# Reshaping a minibinder against gluconolactonase

The surface in question belongs to a gluconolactonase from Burkholderiales. It lies mostly near the start of the chain, where a strand with an exposed backbone edge borders a patch of hydrophobic side chains and a short loop. The minibinder covering it has 63 residues.

Target sequence: MLGHRHSESFKGVNDLTFDARGRLWFTDQGQSGLHDPTGRVLRLDTADGRLDVLLSNAPSPNGLALDAHGAALYLAVTRASAVWRAPLVGQGVSKVGQFQGFFGASGPDGLAVDVDNRLVVGHASLRGAFVLNALGEITHYVRSPVGATVTNVAFRPGTRTLVLVESQTGTVLEADLPAAGLPLFSHS

Starting binder: MPVEDAVPAYLFERPGKAIAFVIDKHGNAELTRYDLNDPEDRREYLEFKRRLRERLGDNLQIH

Folding the sequences together gives this model.
Amino acid sequence: MLGHRHSESFKGVNDLTFDARGRLWFTDQGQSGLHDPTGRVLRLDTADGRLDVLLSNAPSPNGLALDAHGAALYLAVTRASAVWRAPLVGQGVSKVGQFQGFFGASGPDGLAVDVDNRLVVGHASLRGAFVLNALGEITHYVRSPVGATVTNVAFRPGTRTLVLVESQTGTVLEADLPAAGLPLFSHS
Amino acid sequence: MPVEDAVPAYLFERPGKAIAFVIDKHGNAELTRYDLNDPEDRREYLEFKRRLRERLGDNLQIH
């Protein structure tokens, strides 16, 4: 029997999540930015090892999250100062668009989704996290009382408590939001 | 990727195959597919898995 091993390398895996079917979604930002927008979103089918490239044109894709219904992908595209929304159609994405735009020296980073399909967006230079409704409107702003660099957000499991990681000072912050976070898949 | 650099690591085991996805602290990652019906691949995978389990503990996920 001929042995074979297929290896692939990535430079800048920033975030990953599992979907309800056990597929692993991840970002590969590399050194991408507006000057060279080669960042990718990939999905690994863990049953057969198939790897799909779903996006390949993102300038510094960081956080990703599926919406509460598994119908769309949210992507924090830090160097476009935007969150993109990609409807999921068939085995891919369709008509990717800008869901919300920001400004500042950096951009959106960590993402979390609540059970009412709100998207929480940690922002690496705007001193907080922003809560978006399903239309992409900002409905809440969680301001950091310390540094300005919120790189990640997550809900404390089973609660309405949002945890924010402020990386400039190394501070973990908390705030209560209107709804609990989506249950997280820790398998596969 | 050397085992000592991995944080975290994911192993996906299926009949006759395994997939390893390992990531270091800088975001460098490697996805490797093993044919467990090949004795050399199986030996390499099992040794890699053993070393990962020793180093990573809870940071190693096996699915």

At the outset, the binder's third strand pairs with the target through backbone hydrogen bonds to Glu8, Phe10, Gly12 and Val13. Its first two strands lie over the target's Leu16, Phe18, Leu24, Phe26 and Leu44 and reach the loop from Thr46 to Asp48.

Every structure and binding effect here comes from computation, not experiment. All replacements are in the binder, and each variant is compared with its parent, the best design up to that point.

## Lys17 to Glu, Lys49 to Tyr

Is complex formation predicted to be favoured or disfavoured by this pair?

Result: Disfavoured, so the parent stays. Lys17, on the second strand, only grazes the target's Ala47 and Asp48, and Glu17 makes no lasting contact, perhaps repelled by the aspartate. Helix position 49 stays clear of the target. Binder Asp41 gains contacts, but Arg33 loses its salt bridge to target Glu8, and Leu31 leaves target Leu51.

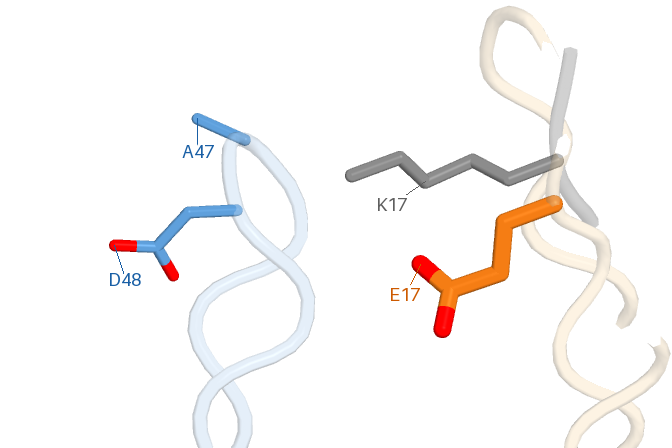
Lys17 to Glu near target Ala47 and Asp48, with the old side chain gray, the new one orange and target residues blue. Dashes in these pictures mark polar contacts in a single prediction; a bond that most other predictions lack is treated as absent in the text.

## Arg51 to Glu

True or false: this variant is predicted to bind less tightly than its parent.

Result: False; computed binding is roughly equal, and the parent stays. Neither side chain at this helix position touches the target steadily, which probably explains why reversing the charge matters so little.

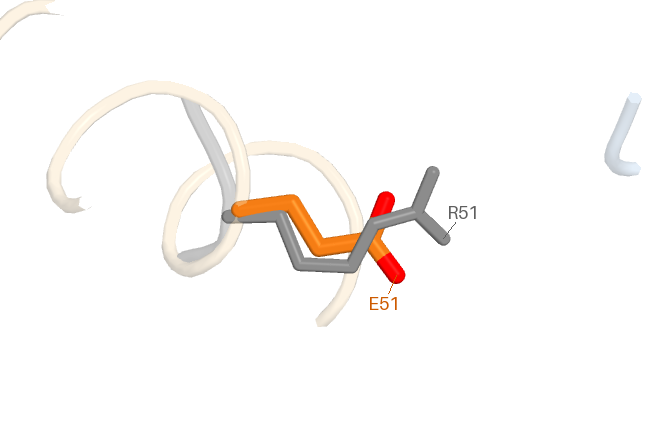
Arg51 to Glu, with no target residue near enough to draw.

## Phe12 to His, Arg14 to Ile, Glu30 to Ile

Would you expect these replacements to help the binder engage the target?

Result: No, they are predicted to hinder it greatly. On the first strand, Phe12 covers target Phe18, Leu44 and Thr46; the more polar histidine keeps only Thr46, adding a hydrogen bond to its backbone. Ile14 cannot make arginine's hydrogen bonds to that threonine. Position 30 skims the target either way. The first-strand losses look responsible, though their shares are unknown.

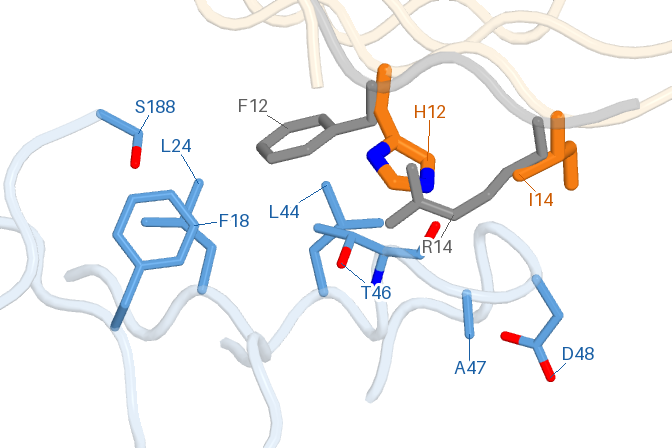
Phe12 to His and Arg14 to Ile near target Phe18, Leu44 and Thr46.

## Lys17 to Ile, Glu44 to Asn

Which better describes this variant in the prediction: a stronger binder than the parent, or a weaker one?

Result: Neither; it is about equivalent and is not kept. Ile17 settles against target Asp48, while helix position 44 makes no steady contact. Binder Arg14 gains packing on target Thr46, but Tyr10 slips off target Phe18, so gains and losses may cancel.

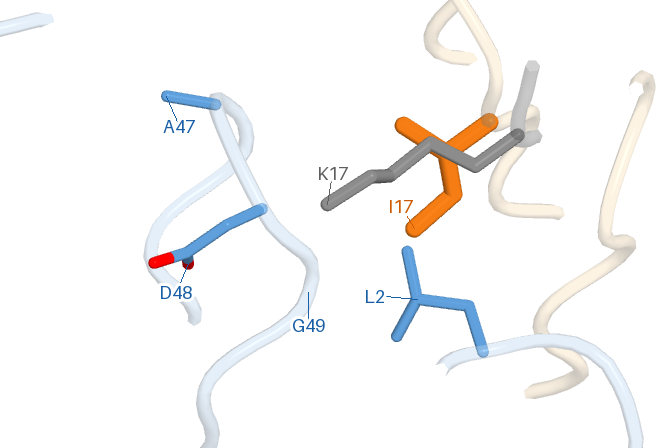
Lys17 to Ile beside target Ala47, Asp48 and Gly49.

## Arg33 to Trp

Should this replacement go into an affinity-maturation round?

Result: Yes; it boosts predicted binding, and this variant becomes the parent. Arg33, on the third strand, touches target His6, forms a salt bridge with Glu8 and hydrogen-bonds to the Gly49 backbone. Tryptophan gives up the salt bridge but keeps a bond to Gly49, spreads across His6, Ser7, Glu8, Gly49 and Leu51, and adds backbone pairing with His6. A broad ring with its own hydrogen-bond donor apparently suits this site better than a flexible, charged chain.

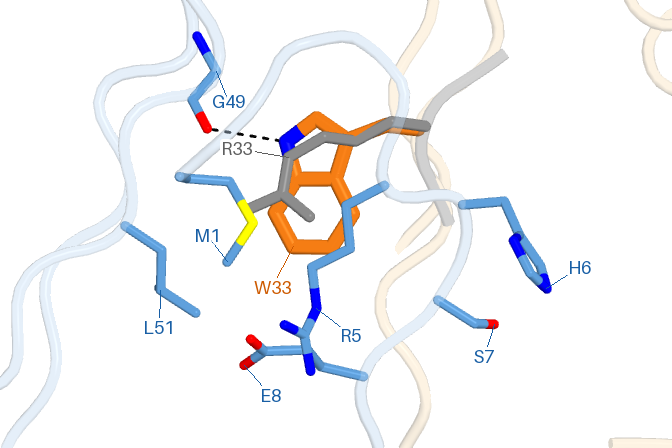
Arg33 to Trp among target His6, Glu8, Gly49 and Leu51.

## Gly27 to Leu, Phe48 to Leu

Does the model favour or disfavour complex formation after these replacements?

Result: It favours it, and both are carried forward. Gly27, on the third strand, offers only backbone hydrogen bonds to target Gly12 and Val13. Leucine keeps them and adds side-chain contact with both residues and Asn14, although binder Ala29 loses touch with Val13. Helix position 48 remains off the interface, making Leu27 the likelier contributor, though it is not tested alone.

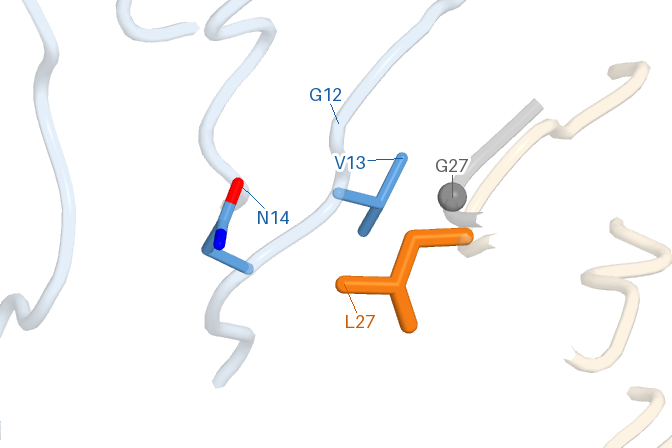
Gly27 to Leu beside target Gly12, Val13 and Asn14.

## Thr32 to Arg, Trp33 to Thr, Tyr34 to Asp

True or false: the computed binding of this variant is weaker than the parent's.

Result: True, and by a wide margin. In the parent, Thr32 hydrogen-bonds to target Ser7, Thr32 and Tyr34 rest against target Arg5, and Trp33 makes its broad contact. The variant cannot be placed reliably, so its contacts are unknown. Removing two neighbouring rings plausibly strips this end of the strand of its support.

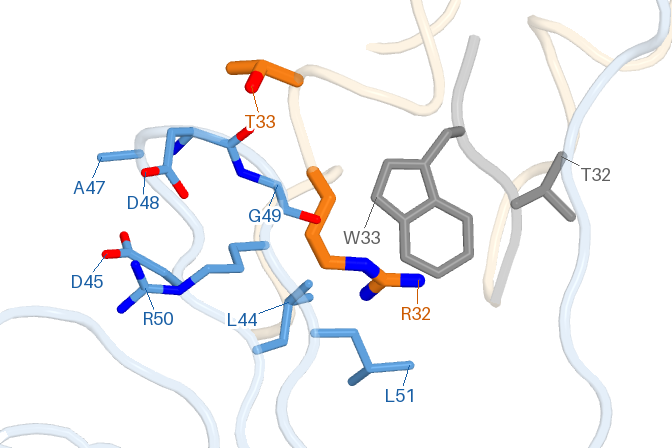
Trp33 to Thr and Thr32 to Arg, overlaid on the parent's pose near target Asp48, Gly49 and Leu51.

## Pro8 to Gln, Lys17 to Phe, Arg51 to Glu

Would you expect this trio to help the binder engage the target?

Result: Yes, it is predicted to help, and all three enter the parent. Phe17 lies against target Asp48, which lysine only brushed. Positions 8 and 51 make no steady contact. Elsewhere, binder Arg14, Asp35 and Asp41 gain contacts with target Thr46, Gly3 and Arg5, respectively.

Glu51 alone was neutral earlier, pointing to the other two replacements. But Ile17 also reached Asp48 without a net gain, so contact alone is no explanation. The larger ring may matter, or glutamine may suit the first strand better than proline, which lacks a backbone NH.

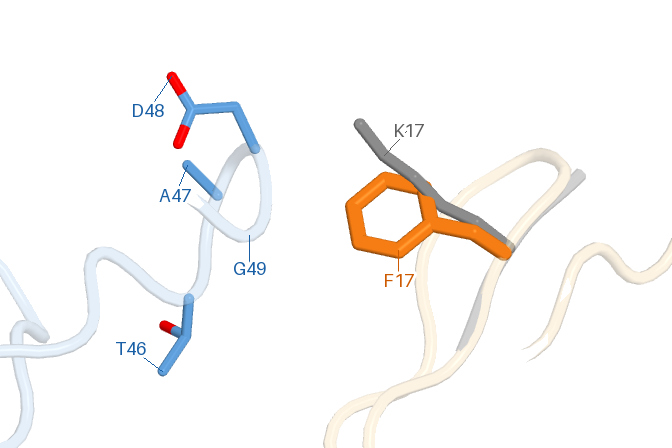
Lys17 to Phe beside the target loop around Asp48.

## Asn28 to Leu, Gln61 to Leu

Is this variant modelled as a stronger binder than the parent, or a weaker one?

Result: A weaker one, so it is dropped. Leu28 rests on target Lys11, which asparagine hardly touched, but neighbouring binder Leu27 loses its backbone bond to target Gly12 and its packing on Val13. On the fourth strand, position 61 loses a faint contact with target Phe18. The new contact may come at the expense of good strand pairing.

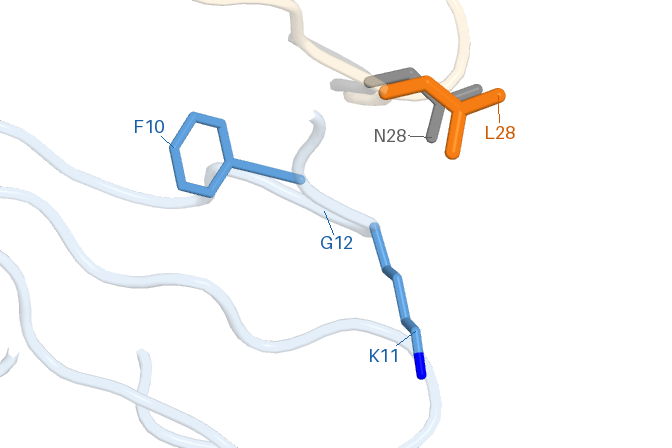
Asn28 to Leu near target Phe10, Lys11 and Gly12.

## His63 to Arg

Does this replacement belong in an affinity-maturation round?

Result: It is optional; predicted binding is essentially unaffected, and His63 stays. Both side chains at the binder's last position lie against target Phe18 and His187, so arginine seems to supply much the same contact.

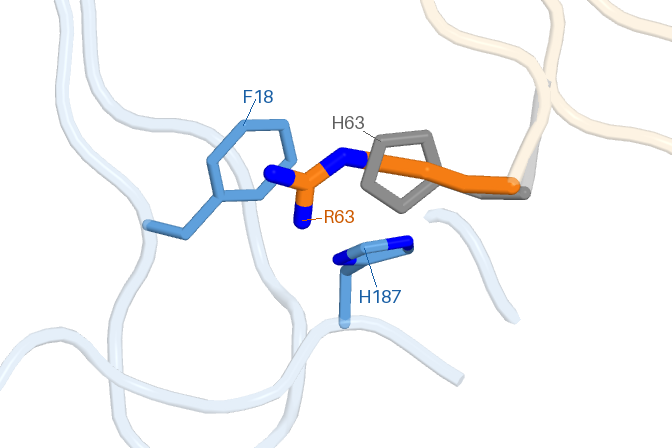
His63 to Arg beside target Phe18 and His187.

## Glu30 to Leu, Leu31 to Gln, Asp35 to Glu

Is modelled complex formation favoured or disfavoured by these replacements?

Result: Strongly disfavoured, with no dependable arrangement of the complex. In the parent, Glu30 and Asp35 touch target Ser7 and Gly3, while Leu31 pairs with the target's Glu8 backbone and nestles among Phe10, Leu44 and Leu51. Putting a polar amide into that hydrophobic cluster is the likeliest cause, though it is not isolated.

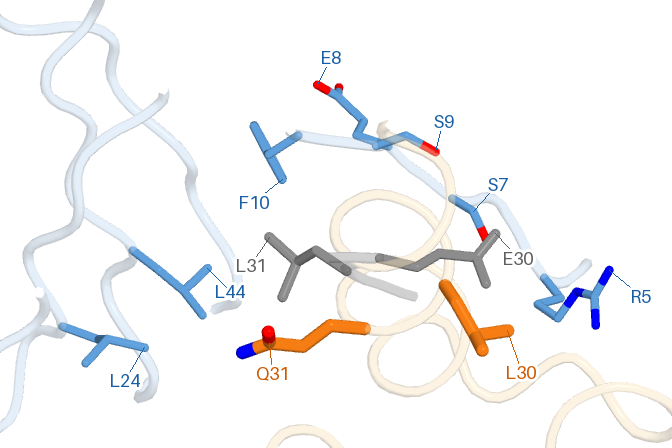
Leu31 to Gln and Glu30 to Leu, overlaid on the parent's pose near target Ser7, Phe10 and Leu44.

## Ile19 to Thr

True or false: this variant is expected to bind less tightly than the parent.

Result: False; predicted binding is about the same, and Ile19 stays. On the second strand, isoleucine contacts target Leu44, which the smaller threonine only grazes. Binder Asp35 and Asp41 also let go of target Gly3 and Arg5. These contacts appear dispensable.

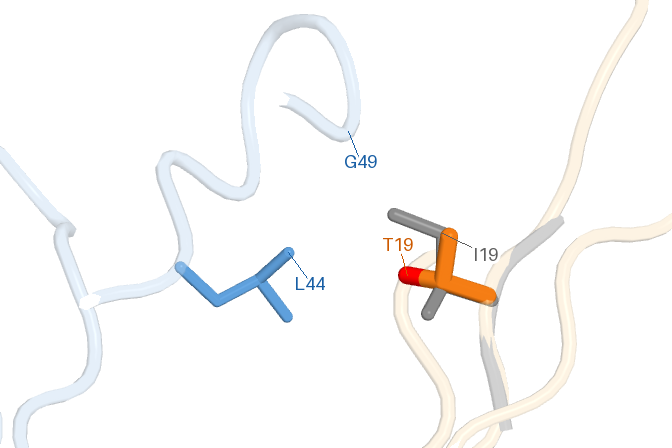
Ile19 to Thr near target Leu44 and Gly49.

## Phe17 to Ser, Trp33 to Tyr, Glu44 to Trp

Would you expect this combination to improve engagement?

Result: No, it is predicted to hinder it severely. Ser17 no longer reaches target Asp48. Tyr33 keeps target His6 but loses Glu8, Leu51 and the hydrogen bond to Gly49. Trp44 gives up the salt bridge that Glu44 forms with target Arg5 in this parent. Binder Phe12 and Leu27 lose some packing too, so the cost may well be shared.

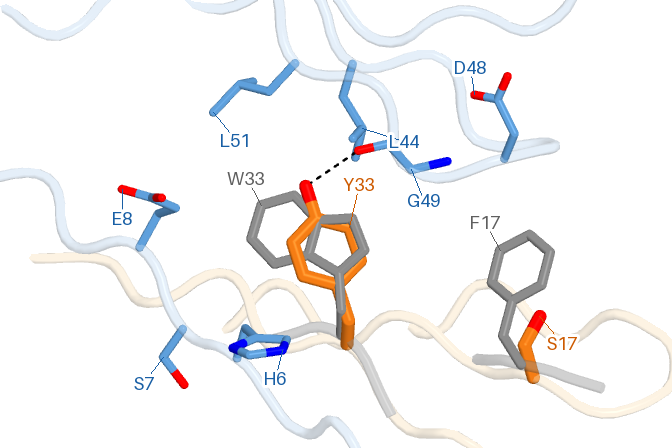
Trp33 to Tyr and Phe17 to Ser near target His6, Glu8, Asp48 and Leu51.

## Tyr10 to Met, Ala29 to Trp, Tyr34 to Glu

Does the prediction make this a stronger binder than the parent, or a weaker one?

Result: A much weaker one, whose placement is uncertain. The parent's Tyr10 covers target Leu16 and Phe18, Tyr34 rests on target Arg5, and Ala29 pairs with the target's Phe10 backbone. Tryptophan may be too bulky where the strands meet, but losing either tyrosine could also matter.

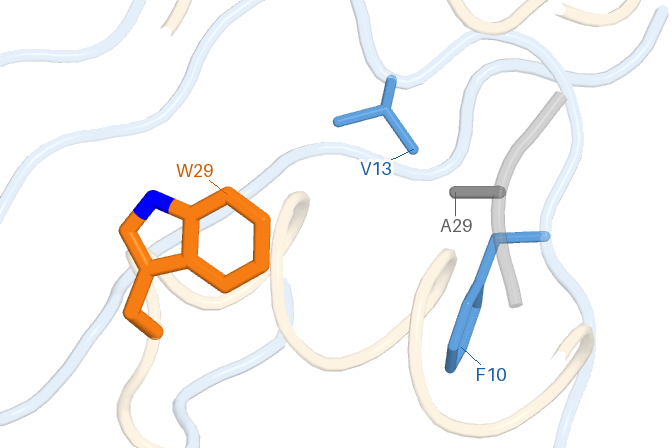
Ala29 to Trp, overlaid on the parent's pose beside target Phe10 and Val13.

## Phe21 to Asn

Should this replacement be taken into affinity maturation?

Result: No; it sharply undermines predicted binding and leaves no trustworthy model of the complex. Phe21 reaches from the second strand onto target Val13, Leu24 and Phe26. A small, polar asparagine is poorly suited to covering these hydrophobic side chains. As this is the only replacement, the ring appears to be a key anchor.

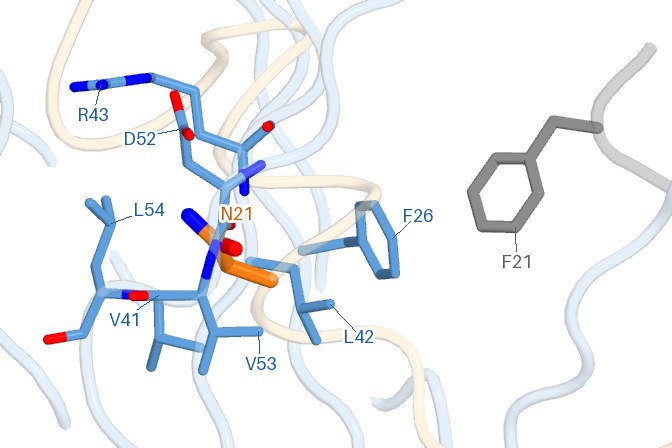
Phe21 to Asn, overlaid on the parent's pose, with target Phe26, Val41 and Leu42 drawn.

## Leu27 to Gly, Trp33 to Arg, His63 to Arg

Is complex formation computed to be favoured or disfavoured here?

Result: Heavily disfavoured. Gly27 keeps its backbone bonds but loses the packing on target Gly12, Val13 and Asn14. Arg33 retains pairing with target His6 and bonds to the Asp48 backbone, yet loses tryptophan's packing. Arg63 keeps target Phe18 but not His187. Since Arg63 alone was neutral, the two returns to starting residues probably explain the drop, suggesting that backbone pairing needs side-chain support.

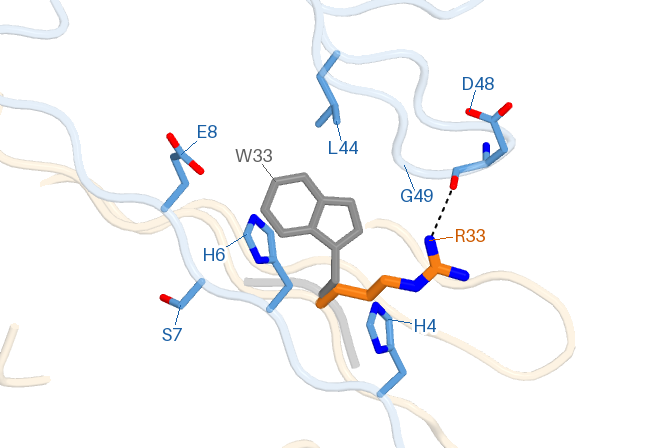
Trp33 to Arg near target His6, Glu8, Asp48 and Gly49.

## Trp33 to Leu

True or false: this variant binds less tightly than the parent in the prediction.

Result: True, so Trp33 stays. Leucine preserves backbone pairing with target His6 but loses the packing on His6, Glu8 and Leu51 and the hydrogen bond to Gly49. Binder Phe12 also leaves target Leu44. Hydrophobicity alone seems insufficient here: leucine lacks both the ring's reach and its NH.

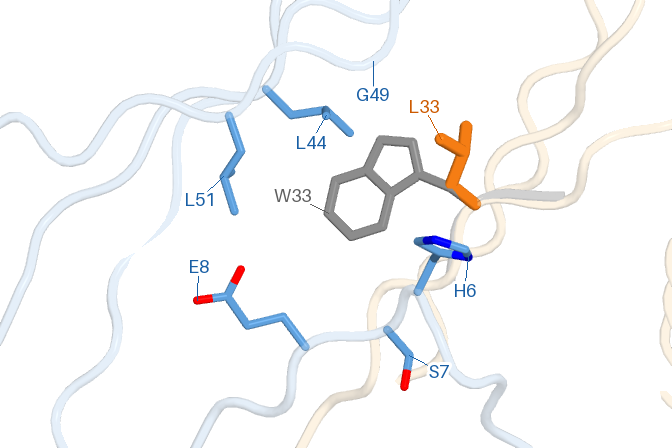
Trp33 to Leu among target His6, Glu8, Gly49 and Leu51.

## What this target wants from a binder

The best design carries Pro8 to Gln, Lys17 to Phe, Gly27 to Leu, Arg33 to Trp, Phe48 to Leu and Arg51 to Glu. Its interface is confidently modelled, and its predicted binding is far better than the starting binder's.

Final binder: MPVEDAVQAYLFERPGFAIAFVIDKHLNAELTWYDLNDPEDRREYLELKRELRERLGDNLQIH

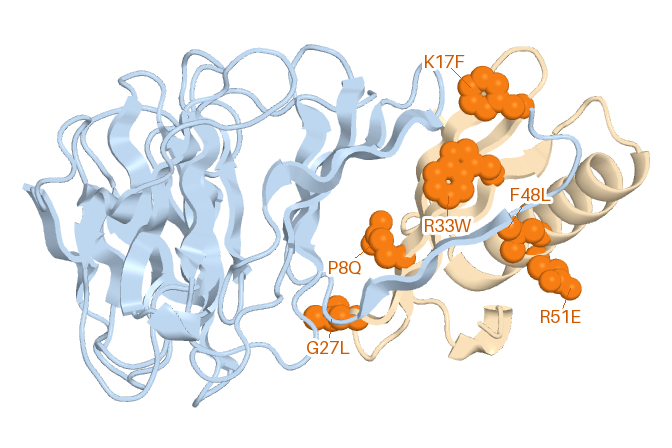
The final complex, with the target pale blue, the binder pale orange and side chains that differ from the start as orange spheres.

The predictions favour a binder strand paired along the target's edge from His6 to Val13, supported by well-fitted side chains. The clearest evidence is for phenylalanine at binder position 21, over target Val13, Leu24 and Phe26, and tryptophan at 33, spanning target His6, Glu8 and Leu51 while bonding to Gly49.

Combined replacements suggest keeping hydrophobic Phe12 and Leu31 on the patch around target Leu44, Leu27 against target Gly12 to Asn14, Arg14 bonded to target Thr46, Phe17 beside target Asp48, and a small residue at 29. Binder positions 19, 51 and 63 tolerate the alternatives tried.

The predictions argue against polar side chains at the hydrophobic anchors, smaller substitutes for Trp33 and, more tentatively, a negative charge facing target Asp48 or new contacts that disturb the strand pairing.